Substitutions in a minibinder against isopentenyl-diphosphate Delta-isomerase

The target is isopentenyl-diphosphate Delta-isomerase from Bacillota.

Target sequence: MELWDIYDEKGKSTGKKVSKGSIFSKKEYHLAMEAWIINPDNHILIQKRSENCEVLPGIWALTTGRMISGESSLEGCIREIHEELGIAVDKKDCSFIRRIFRNNSNLIWDLYLVRIDMSTENFVLQKDEVDEVKWVTSAEFKQMLKSGILFEYPEIYEVFSYVCQIN

Starting minibinder: MTLEEAFEIFARDFDVFNRKLERAKRYGKMPRKEKRDGFNELYAASVRLLQRRERLGAENFSDEFNRKFDRVINDFQAVAQDHML

Predicted complex (target, then binder):
Amino acid sequence: MELWDIYDEKGKSTGKKVSKGSIFSKKEYHLAMEAWIINPDNHILIQKRSENCEVLPGIWALTTGRMISGESSLEGCIREIHEELGIAVDKKDCSFIRRIFRNNSNLIWDLYLVRIDMSTENFVLQKDEVDEVKWVTSAEFKQMLKSGILFEYPEIYEVFSYVCQIN
Amino acid sequence: MTLEEAFEIFARDFDVFNRKLERAKRYGKMPRKEKRDGFNELYAASVRLLQRRERLGAENFSDEFNRKFDRVINDFQAVAQDHML
């Protein structure tokens, strides 16, 4: 049974653990991550949601996942990339971007920049979650957001600008 | 179609979107098929609304309308993001 650690409104672990899907009190949060994966050419990796996904099948998005109990968001970021893409990433190739609170969903998002130098033909995709991956240029990323085939969330343009700026 | 008619249709479609979004917030535990169809419909509608506002010119709407529009679209995006996990 998958357990989640509960965090408070300041982002600190409370020591409380709950089963996946439990109902949260108003100041209780669980933790998720989003990885902005880039290569030496400053292309961004996006993944196509499987047609088996419950929500927004076939839409392109960044790599995301929920933390399981006992791991940090950095550890979970590395685990999710390995599970979905088949790639082992070192902690030294990850850097924290920012944290986002989603109060209405009892969710905290930790965003990471992750550097990978690998062709997509060497990725091993988790078929139930990911149909396809693609390295895209900054221009392609922006175009796909505008067309709606790449999922847009409120902060995405701010994070995109930051990611493009550090390269 | 006249420009006034285009703005009226847009505002009406936005009101429909907002009402559907508020309902979806209350039914987070919908049956799988209904949840999937509901979010896909709302997502497509949100993209179309964003594109239509761009085509009509955001400067041609009141500041009050644009603030409400942005808030509603951002609310949907946040809800959808969390449900994609």

All structures and binding changes here are computed predictions, not experimental observations.

Is L85R, at the binder's C-terminus, favourable for binding? It is predicted to be unfavourable. Leucine nestles among target A32, T64, G65, R66, L107 and W109. Arginine forms salt bridges with target E80, E84 and E129 and keeps touching T64 and R66, but leaves the hydrophobic residues behind. The new charge pairs apparently do not repay that loss.

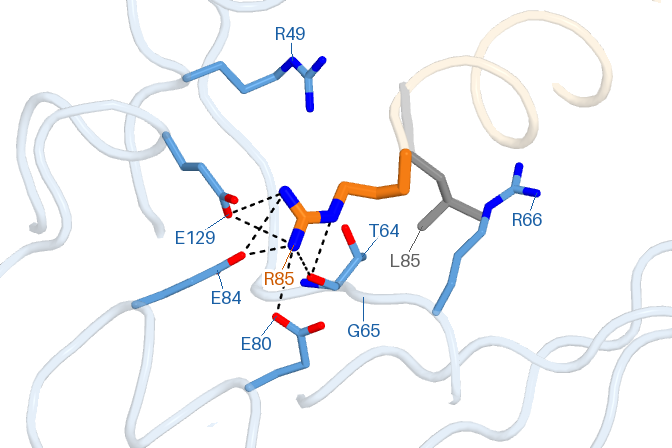
L85R beside target T64, R66, E80, E84 and E129, with the old side chain gray, the new one orange and target residues blue. In every panel, a dashed line is a polar contact in that particular model; the text goes by what most predictions agree on, which may be fewer bonds.

Which binds more strongly, the working design or its M84R variant in helix 3? The working design, by a wide predicted margin. Methionine lies against target R49, L56 and F151. Arginine gains a salt bridge to target E34 but loses L56, and binder Y43 loses contact with target G148. A positive charge probably sits poorly in this partly hydrophobic site beside R49.

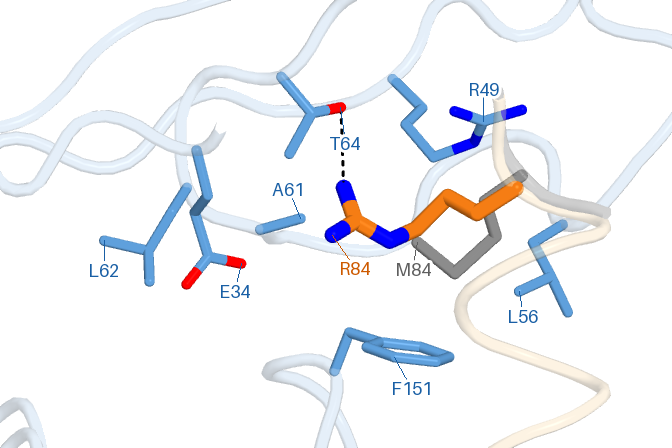
M84R with target E34, R49, L56, A61 and F151.

Does Q81W/M84Y, in helix 3, tighten or loosen the modelled complex? It loosens it greatly. The variant has no reliable docked position, so its contacts are unknown. Glutamine 81 normally hydrogen bonds to target R102 and rests against W109, F151 and Y153, close to methionine 84's site. Large rings may crowd this region, though neither substitution can be blamed individually.

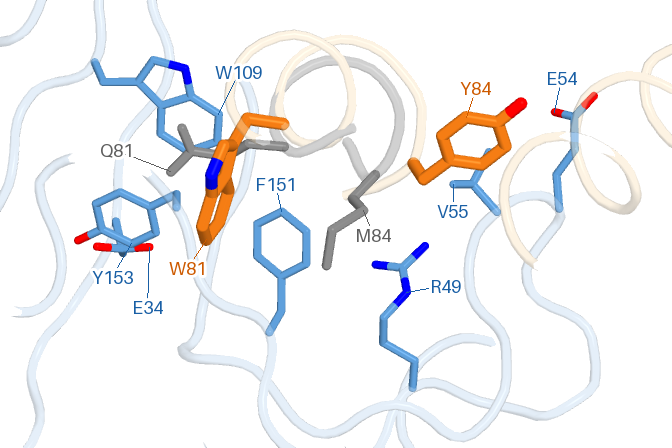
Q81W/M84Y laid onto the earlier design's pose, near target R49, W109, F151 and Y153.

Does Q81K help or harm binding? Neither; the prediction is neutral, and the working design stays. Lysine keeps glutamine's packing against target W109, F151 and Y153, trading the hydrogen bond to R102 for a salt bridge to E34. A long, flexible side chain seems able to lie along these rings while its tip finds a different partner.

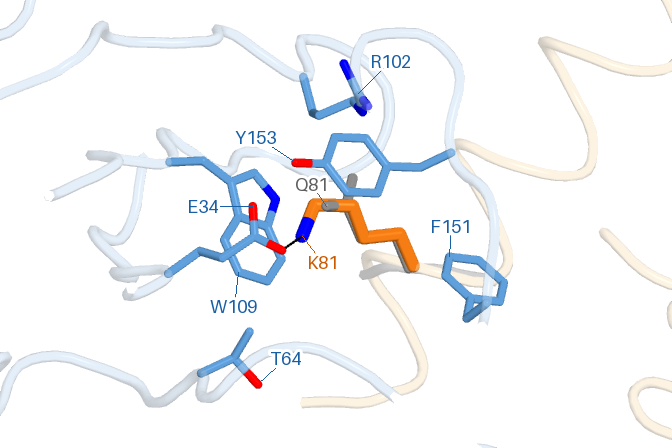
Q81K with target E34, R102, W109, F151 and Y153.

How does Q77K, a turn earlier in helix 3, rank against the working design? It is predicted to bind more weakly. Both side chains touch target E152, Y153 and P154, and lysine turns glutamine's hydrogen bond with E152 into a salt bridge. The contacts do not explain the loss, although stripping water from a charged group may cost more than the pairing returns.

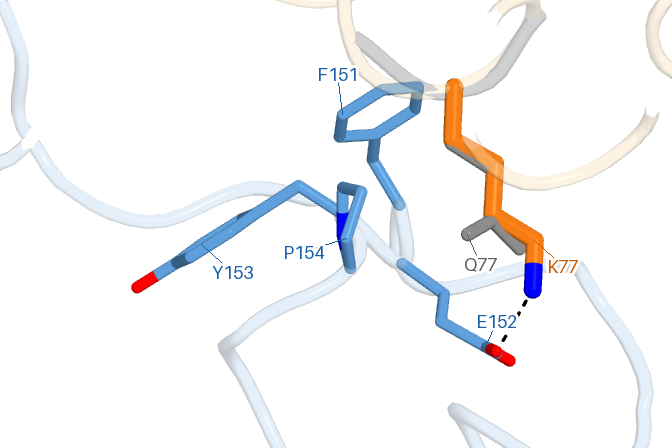
Q77K beside target E152, Y153 and P154.

Is the modelled complex tighter or looser with M84E? It is much looser, and no dependable binding arrangement emerges. Glutamate might seem a natural partner for target R49, but methionine also covers L56 and F151. With either charge faring badly here, that nonpolar packing looks like the important contribution.

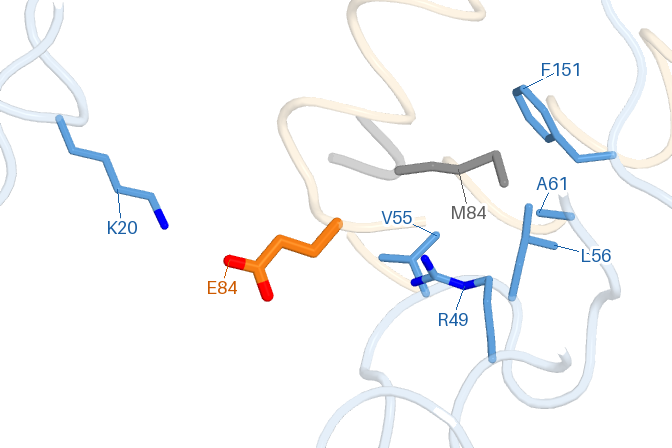
M84E with target R49, V55, L56 and F151.

Is L85F a favourable change at the binder's tip? It is predicted to be strongly unfavourable. Phenylalanine keeps leucine's contacts with target A32, T64, G65, R66 and W109, losing only L107. So small a difference hardly explains the size of the drop, but the pocket may be too cramped for a rigid ring, however hydrophobic.

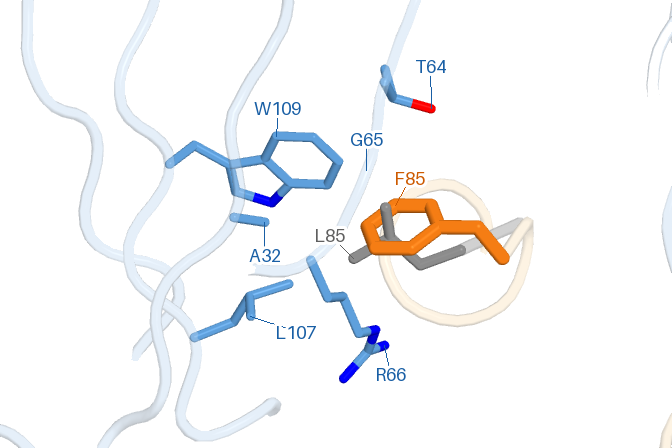
L85F among target A32, T64, G65, R66, L107 and W109.

Does R32Y, in helix 2, bind more strongly than the working design? The two look equivalent in the prediction, so arginine stays. Arginine rests against target E54, and tyrosine does the same while adding a hydrogen bond to it. This contact appears not to depend on a positive charge.

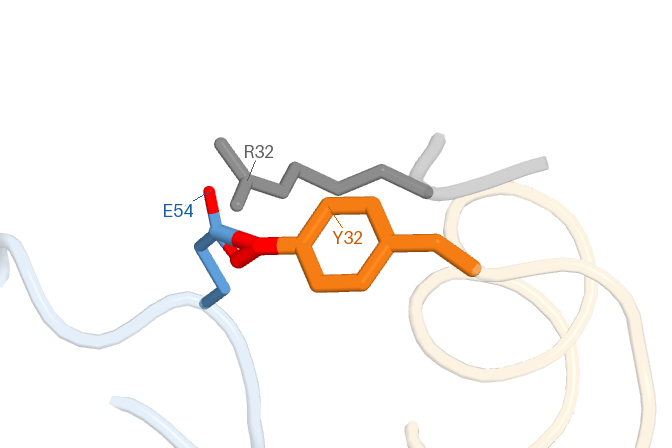
R32Y beside target E54, with the old binder laid onto the new pose.

Does A78I/D82Y, in helix 3, tighten or loosen the complex? It tightens it in the model, and this variant becomes the working design. Alanine 78 touches target R102, while the larger isoleucine reaches P154 as well. Aspartate 82 hydrogen bonds to target S105 and W109 and packs against R102, S105 and L107, whereas tyrosine keeps only packing with S105. Better filling at 78 could be responsible, as could removing a partly buried charge at 82, but the pair cannot be separated.

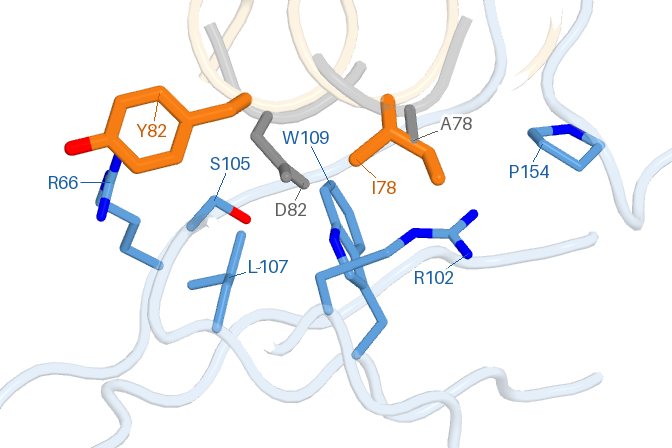
A78I/D82Y with target R102, S105, L107, W109 and P154.

Is N40D, in helix 2, good or bad for binding? It is predicted to be very unfavourable, with no convincing placement on the target. Asparagine only grazes target L56 and P57 in the working design, though it hydrogen bonds to the L56 backbone in the starting one. Aspartate is nearly the same size, so the likely trouble is a negative charge, unable to donate a hydrogen bond, beside a loop that carries target E51 and E54.

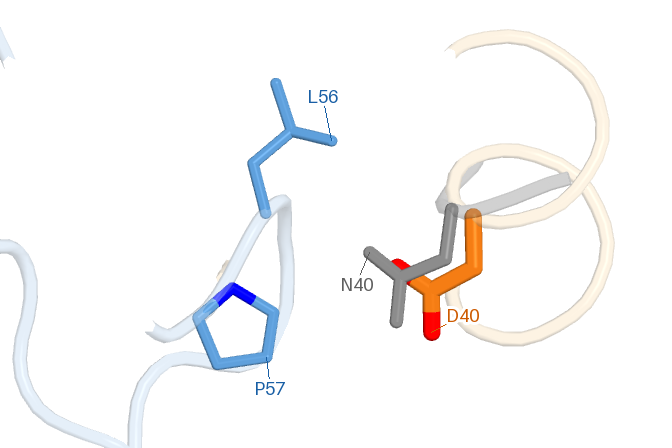
N40D laid onto the earlier design's pose, beside target L56 and P57.

Which ranks higher, V16A/N40D or the working design? The working design is predicted to bind far more strongly, and the variant again lacks a reliable pose. Valine 16, in helix 1, makes no lasting contact with the target. N40D alone already causes a large loss, and trimming the valine does not rescue it.

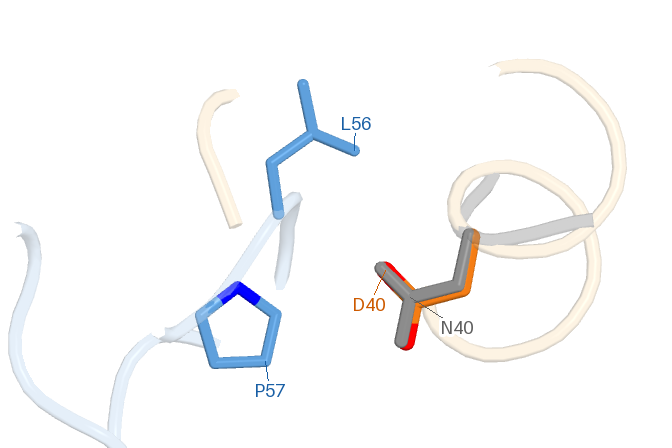
N40D from the V16A/N40D variant, laid onto the earlier design's pose near target L56 and P57.

What does Y27N, in helix 1, do to the modelled complex? It tightens it, and the substitution joins A78I/D82Y in the working design. Neither tyrosine nor asparagine touches the target consistently, so contacts offer no explanation. An indirect effect on the binder's own shape is possible, but that is conjecture.

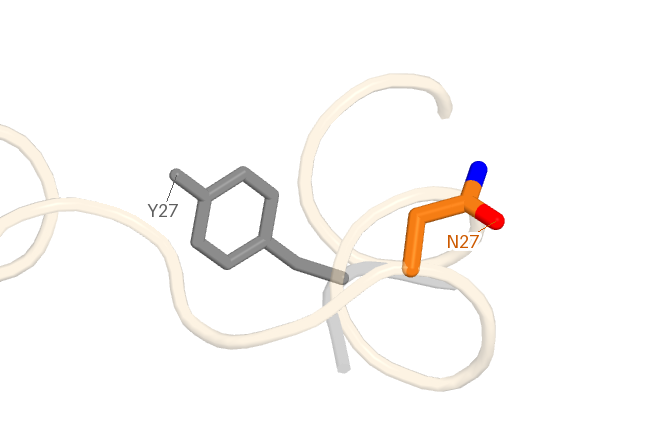
Y27N with the old binder laid onto the new pose and no target residue close enough to draw.

Is L85T favourable or unfavourable? Neither; it is predicted to be neutral, and leucine stays. Threonine keeps target T64, G65, R66 and W109 but lets go of A32 and L107. Meanwhile binder Y82 picks up contacts with target R66 and L107, which may compensate. The pocket seems to accept a smaller residue more readily than a larger one, although arginine and phenylalanine were tried before Y82 was present.

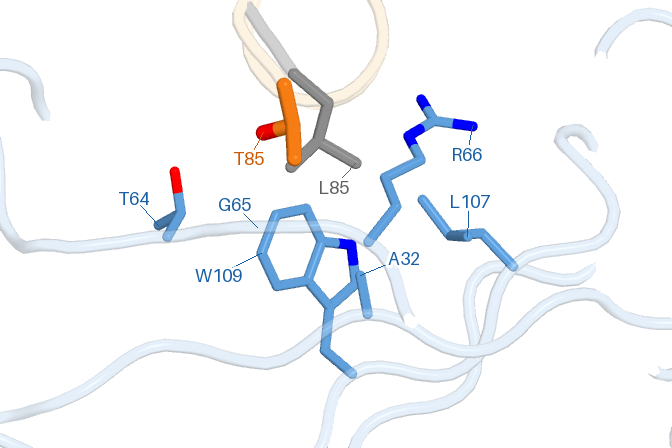
L85T among target A32, T64, G65, R66, L107 and W109.

How does V16A/R52H compare with the working design? Their predicted binding is about equal, and the pair is not kept. Position 16 in helix 1 and position 52 in helix 2 have no persistent target contacts before or after. The result fits N40D being the source of the loss in V16A/N40D.

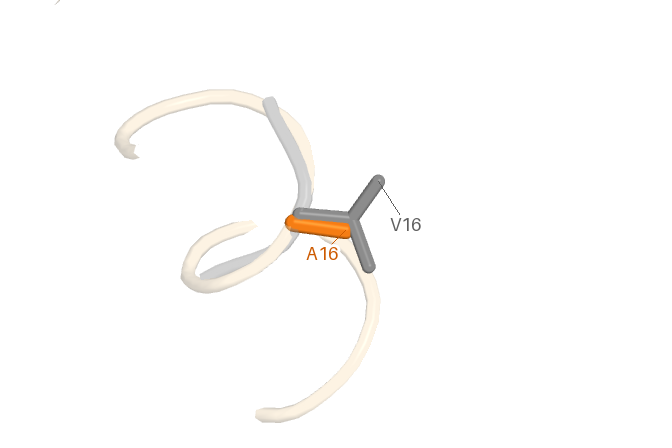
V16A, with no target residue close enough to draw.

Does R36M/Y82R tighten or loosen the complex? Neither; modelled binding is essentially unchanged, so the working design stands. In helix 2, arginine 36 hydrogen bonds to the backbone of target C53 and touches P57, while methionine rests on target E54 instead. Arginine at 82 keeps tyrosine's contact with target S105 and adds L107, but brings its charge close to target R66. Both positions may be tolerant, or the effects may cancel.

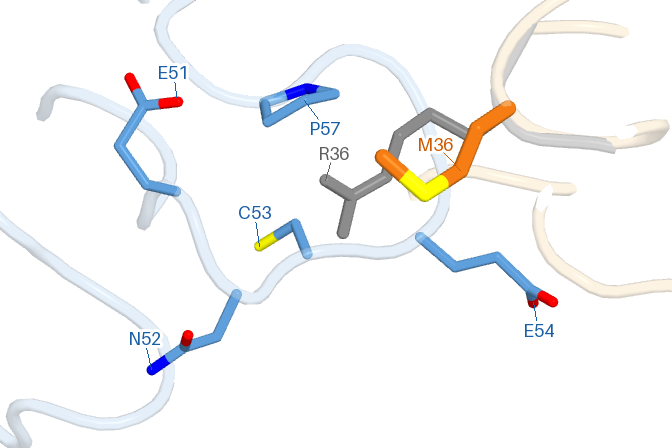
R36M beside target C53, E54 and P57.

The best design overall carries Y27N/A78I/D82Y. It is predicted to bind far more strongly than the starting design, with a confidently modelled interface.

Final minibinder: MTLEEAFEIFARDFDVFNRKLERAKRNGKMPRKEKRDGFNELYAASVRLLQRRERLGAENFSDEFNRKFDRVINDFQIVAQYHML

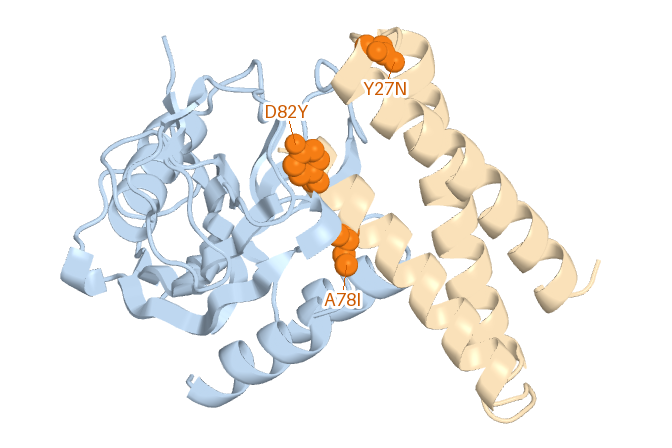
The whole final complex, with the target pale blue, the binder pale orange and side chains that differ from the start shown as orange spheres.

The predictions favour a binder anchored by helix 3 and its C-terminal tip. Position 84 suits uncharged, flexible methionine against target R49, L56 and F151. Position 85 suits leucine in the pocket beside target W109, with threonine tolerated. Position 81 takes glutamine or lysine along the target's aromatic rings, while 77 prefers glutamine to lysine beside target E152. Isoleucine at 78, spanning target R102 and P154, is favoured together with tyrosine at 82.

Helix 2 supplies the other side of the interface. Binder F39 rests on target V55, and binder Y43 on target L56, I59, G148 and F151, though neither was varied. Position 40 favours neutral asparagine over aspartate, and 32 accepts arginine or tyrosine. Away from the target, asparagine is preferred to tyrosine at 27, for reasons that remain unclear.

The predictions argue against a charge at 84, arginine or phenylalanine at 85, large rings at 81 and 84 together, and aspartate at 40. They also give little reason to chase salt bridges, since those formed by new side chains at 77, 81, 84 and 85 never improve predicted binding.